Designing a minibinder against Stage II sporulation protein R

A surface that mixes large hydrophobic side chains with charged ones sets a binder two tasks: covering the greasy parts, and leaving every charge either a partner or access to water. The site on Stage II sporulation protein R from Bacillota is such a surface, with helices bearing tryptophan, phenylalanine and leucine near glutamate, glutamine and arginine.

The target sequence, which may be one domain of the protein, is: MARFWRRLGILALAAGALTWGAGLLRDSKALEENLVRLHVVANSDSQEDQDLKLQVRDAIVAQLNGVMEELDSAQEAKEFLAEHLGELEDTANRVLQQAGSHLKAQVSLALEEFPTRVYDTFQLPAGLYEALRVTIGEGAGHNWWCVVFPTLCVPASSEGFQETAEASGLSSQLAGTLTREEGEYEIRFQFLDWLGQVKNWLHS

The starting design, a helical minibinder of 81 residues, is: SEEEVEKLLEEKFDKFIETLKEMKEAGLSEEEIDEFPAFNAIFAYILDSPEFGLSPEKKKELIKLFLNYMDSVMKIVKKRQ

All structures and binding outcomes here are computed predictions, and none has been measured. Each candidate is compared with the parent sequence, meaning the best design so far, and its mutations are carried forward only if it outperforms that parent.

The first candidate pairs I46W in helix 2 with K79H in helix 3, and it underperforms in silico. In the parent, binder I46 grazes target W194, while binder K79 forms salt bridges with target E182 and E186. The candidate cannot be placed reliably on the target, so added bulk and lost charge are both possible causes.

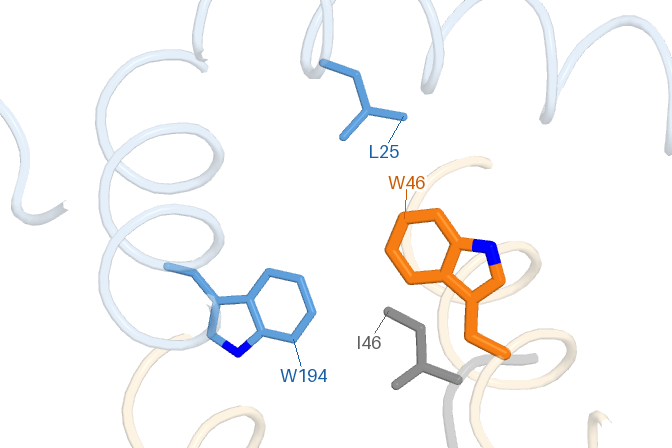
Binder mutation I46W near target L25 and W194, with the old side chain in gray, the new one in orange and target residues in blue. These views use one predicted model apiece and draw its polar contacts as dashes; the text counts only contacts that most of the models share.

L28G, in a binder loop, also underperforms. The leucine only brushes target I187, yet with glycine there is no dependable bound model. So light a contact hardly explains the result; glycine may instead make the loop too flexible.

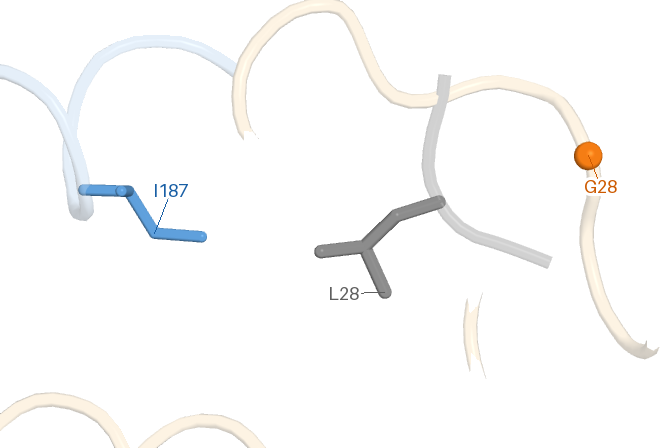
L28G near target I187, with the candidate laid onto the parent's pose.

With L54Y, another loop mutation, the candidate comes out level with the parent sequence. Tyrosine keeps leucine's contact with target W201 and reaches target L202. Other contacts come and go, including a lost hydrogen bond from binder Y69 to target D193, and the leucine stays.

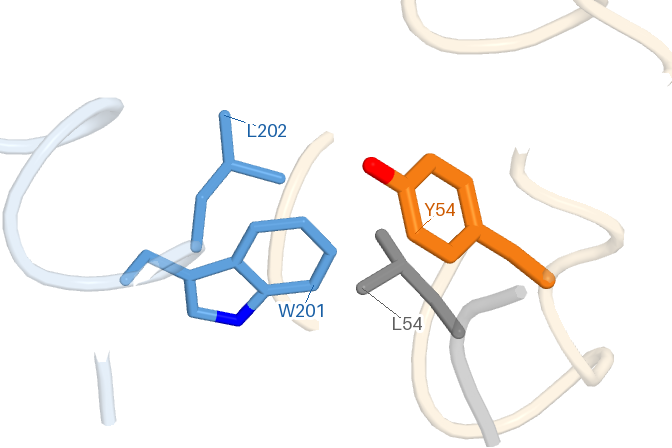
L54Y beside target W201 and L202.

E35I and F39L, together in helix 2, outperform the parent in silico. Binder E35 has a hydrogen bond to target W20 and a salt bridge to target R188; isoleucine trades these for packing against target L24 and F191. Leucine at 39 keeps phenylalanine's contacts with target F191 and W194 but leaves W20. The binder shifts, bringing its L28, F52 and L62 against target I187, L202 and W201, respectively. A nonpolar residue at 35 plausibly suits these greasy neighbors, although neither mutation can be credited alone. Both enter the parent sequence.

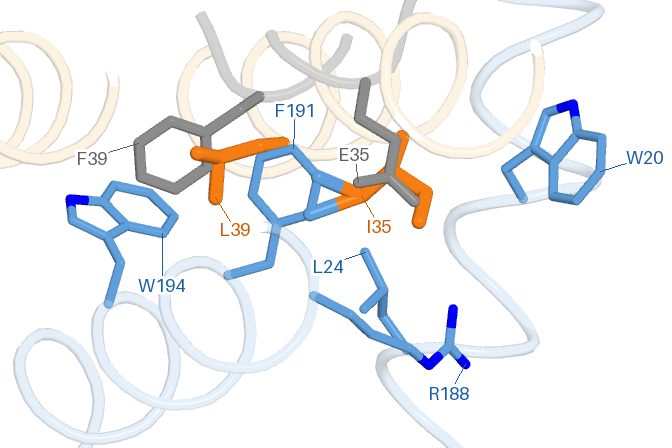
E35I and F39L among target W20, L24, R188, F191 and W194.

L65M in helix 3 outperforms this new parent and is carried forward too. Like leucine, methionine lies against target Q197 and V198, but it also reaches target W201. Its longer, unbranched side chain probably adapts more easily to the broad indole ring.

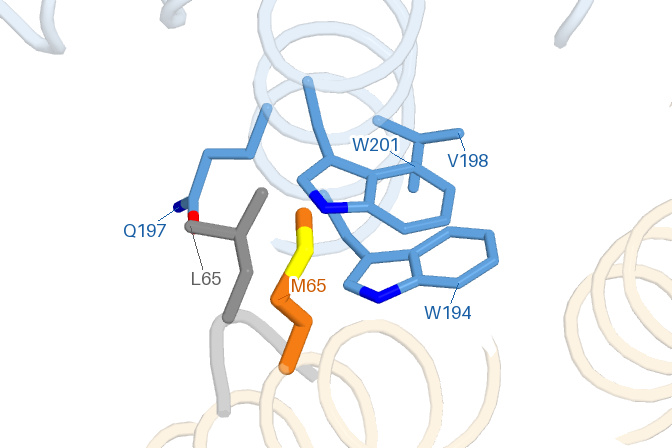
L65M with target W194, Q197, V198 and W201.

S72N, further along helix 3, makes no appreciable difference. Serine and asparagine each just skim target Q190, so the larger amide finds no new partner, and serine is retained.

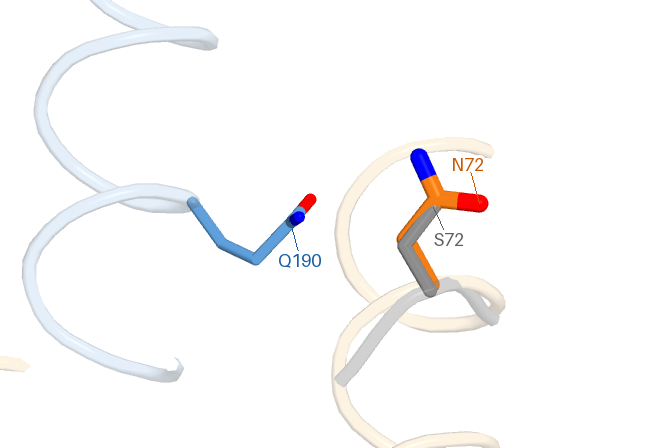
S72N next to target Q190.

The charge reversal E6R in helix 1 performs on a par with the parent sequence. Binder E6 forms salt bridges with target R3 and R7, whereas arginine makes no lasting contact. Those ion pairs apparently contribute little, as is common where water competes for the charges.

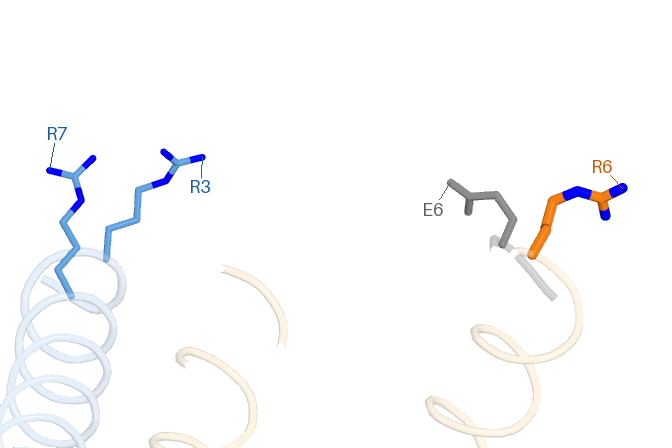
E6R with target R3 and R7.

A candidate carrying E61D in helix 3 underperforms in silico. Glutamate both rests against target W201 and hydrogen bonds to it; aspartate keeps the packing but loses the bond. Since the charge is unchanged, the likely problem is reach, aspartate being one methylene shorter.

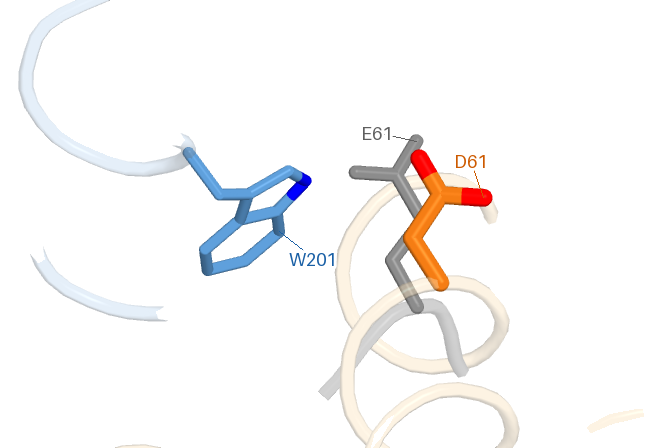
E61D beside target W201.

A38L in helix 2 roughly ties with the parent. Alanine sits against target W20, while leucine meets target G21 and F191 instead. Nearby, binder I42 exchanges target L25 for W194, so the extra bulk seems to rearrange the packing without improving it.

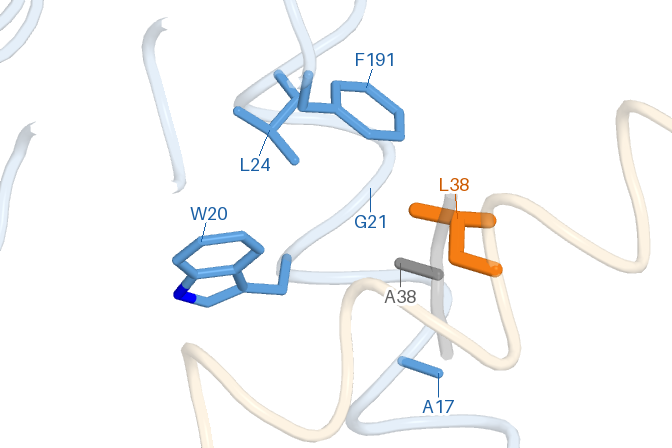
A38L among target A17, W20, G21, L24 and F191.

F13E in helix 1 leaves predicted performance about where it is. Phenylalanine leans on target R6, and glutamate makes no steady contact despite its complementary charge. As with E6R, a helix 1 contact appears dispensable.

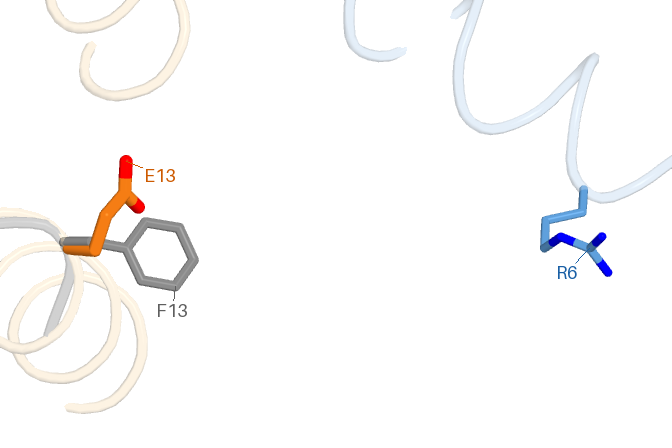
F13E near target R6.

Combining E10T in helix 1 with R80Y in helix 3 gives a candidate that underperforms by a wide margin. Binder E10 packs against target R6 and hydrogen bonds to it through the backbone; threonine does neither. Tyrosine at 80 preserves arginine's hydrogen bond to the backbone of target G183, but replaces the salt bridge to target E186 with a hydrogen bond. Binder E32, I42 and L62 also lose contacts. Either mutation, or both, could be responsible.

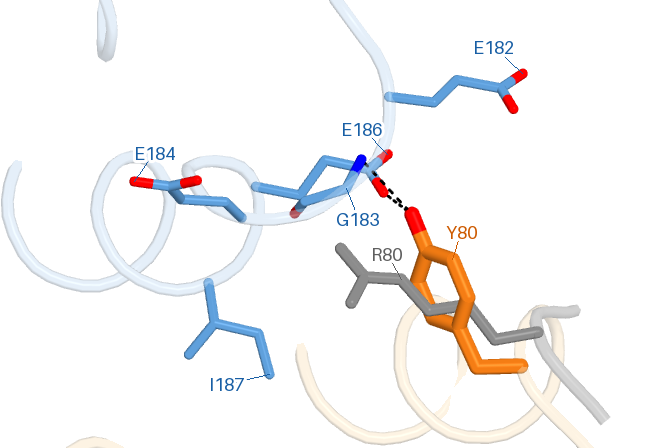
R80Y with target E182, G183, E184, E186 and I187.

I42F in helix 2 underperforms the parent sequence. Isoleucine nestles against target L25 and L195, whereas phenylalanine merely grazes target W194, and the salt bridge from binder R80 to target E186 disappears. Both side chains are hydrophobic, which suggests that the rigid ring is a poor fit in size or shape.

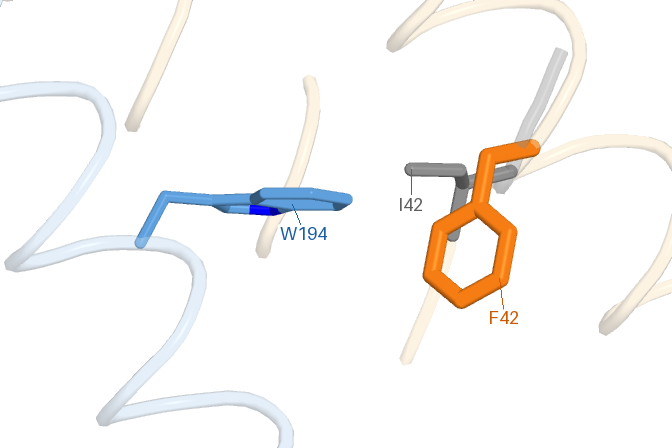
I42F near target W194, with the parent binder laid onto the candidate's pose.

L39S in helix 2 outperforms the parent in silico and becomes part of it. Leucine touches target F191 and W194, and serine keeps only F191. Elsewhere, however, binder I35 gains target I187, binder I42 gains target W194, and binder S72 settles against target Q190. A smaller residue may let its neighbors seat better, which is a reason to look beyond the mutated side chain.

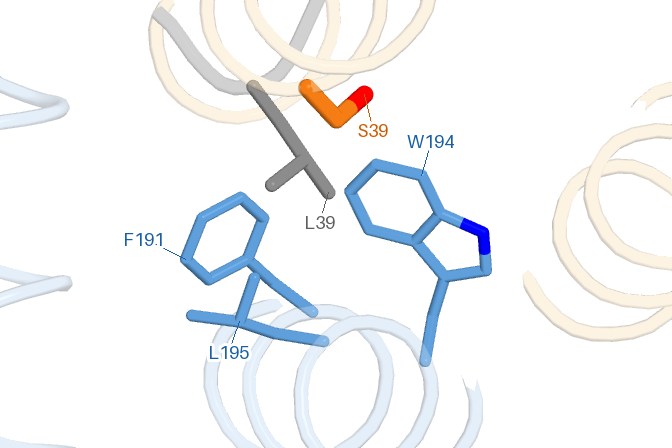
L39S with target F191, W194 and L195.

When E61D is paired with K79R in helix 3, the candidate matches the parent sequence, and neither mutation is kept. Aspartate again loses the hydrogen bond to target W201. Lysine 79 scarcely reaches target E186 in this parent, while arginine forms salt bridges with target E182 and E186. That gain may offset the loss, though K79R is not tested alone.

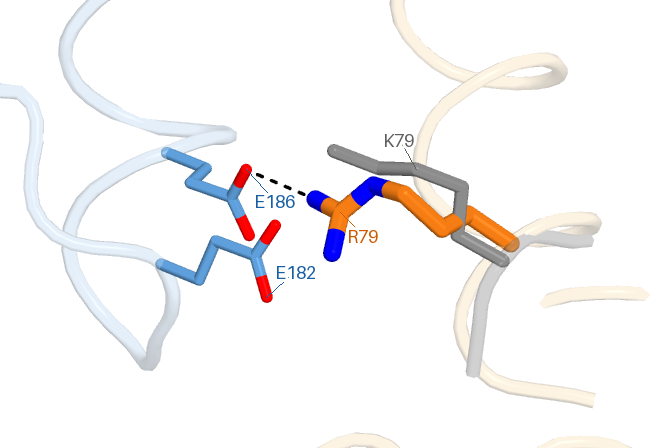
K79R beside target E182 and E186.

L9A in helix 1 with Y69L in helix 3 also comes out even. Neither residue at 9 holds a contact with the target, and leucine at 69 covers target Q190, F191 and W194 just as tyrosine does. Nonpolar packing may be all that this position requires.

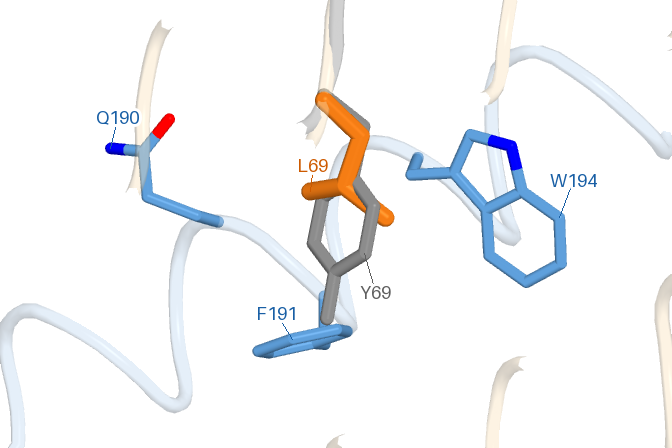
Y69L against target Q190, F191 and W194.

The loop mutation L28I, together with the reversion M65L, yields no clear change. Isoleucine maintains the contact with target I187. Leucine at 65 gives up target Q197 but holds V198 and, in this background, W201, which may explain why removing methionine has no evident cost here. The parent retains L28 and M65.

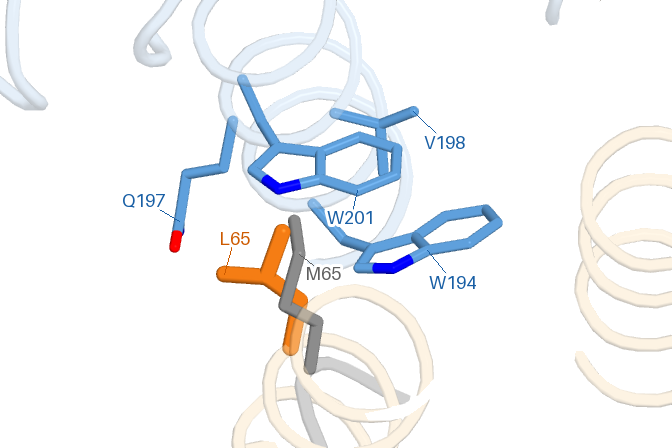
M65L with target W194, Q197, V198 and W201.

F13W in helix 1 and L28D in the loop together underperform severely in silico. Tryptophan loses phenylalanine's contact with target R6, and aspartate loses leucine's with target I187. Because F13E is tolerated in an earlier parent and L28G is not, suspicion falls on placing a charge at 28 beside a hydrophobic partner, but the pairing leaves this unproven.

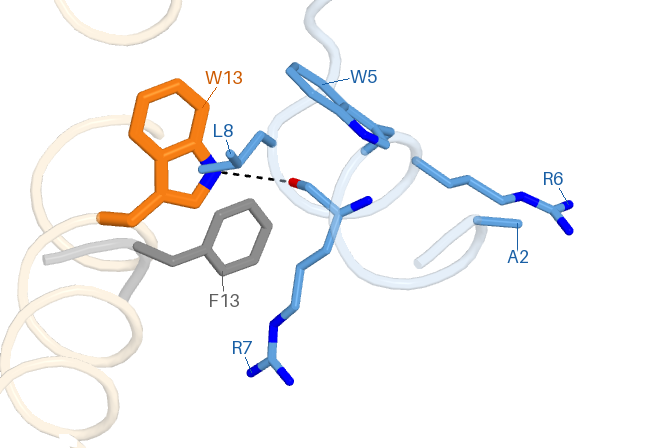
F13W among target A2, W5, R6, R7 and L8.

With I35A in helix 2 and E61W in helix 3, the candidate underperforms. Binder I35 spans target L24, I187, R188 and F191, while alanine only brushes L24. Tryptophan at 61 lies against target W201 without glutamate's hydrogen bond, and binder L28 and I42 lose contacts as well. Both mutations remove something plausibly useful, and their shares cannot be separated.

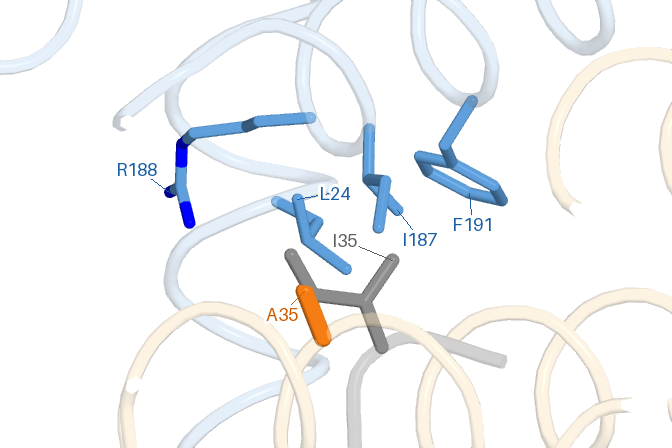
I35A with target L24, I187, R188 and F191.

The best design of the series is therefore the parent sequence established by L39S. It differs from the start by E35I, F39S and L65M, outperforms it by a large margin in silico, and has a confidently predicted interface.

Its sequence is: SEEEVEKLLEEKFDKFIETLKEMKEAGLSEEEIDIFPASNAIFAYILDSPEFGLSPEKKKELIKMFLNYMDSVMKIVKKRQ

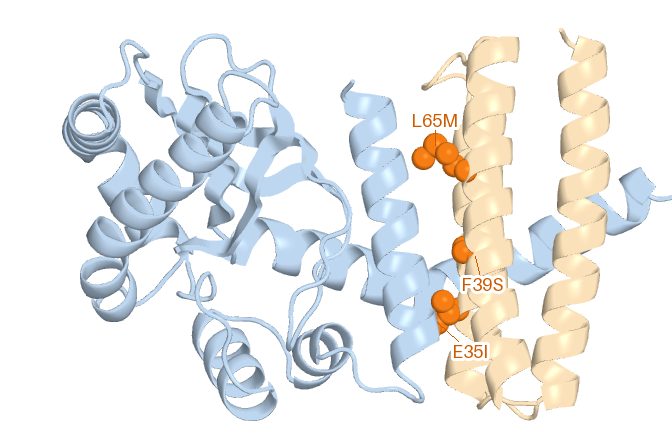
The whole final complex, with the target in pale blue, the binder in pale orange and side chains that differ from the start as orange spheres.

The predictions favor a binder whose helices 2 and 3 cover the target's hydrophobic stretch of I187, F191, W194, V198 and W201. On helix 2, they favor a branched nonpolar residue such as isoleucine at both 35 and 42, with a small residue such as serine at 39. Binder loop position 28 is best kept as leucine or isoleucine, facing target I187. On helix 3, the models prefer glutamate at 61, long enough to hydrogen bond to target W201, and a nonpolar residue at 65 that reaches the same ring, as methionine does. Tyrosine or leucine appears to serve at 69, and arginine is the safer choice at 80, near target G183 and E186.

The predictions argue against glycine at binder position 28, phenylalanine at 42 and an uncompensated aspartate at 61. Aspartate at 28, alanine at 35, tryptophan at 46 or 61, threonine at 10 and tyrosine at 80 also warrant caution, though each appears only alongside another mutation. Extra bulk at 38, 54 or 72 brings no computed benefit: in these models, the target rewards side chains sized to let the whole hydrophobic face pack together.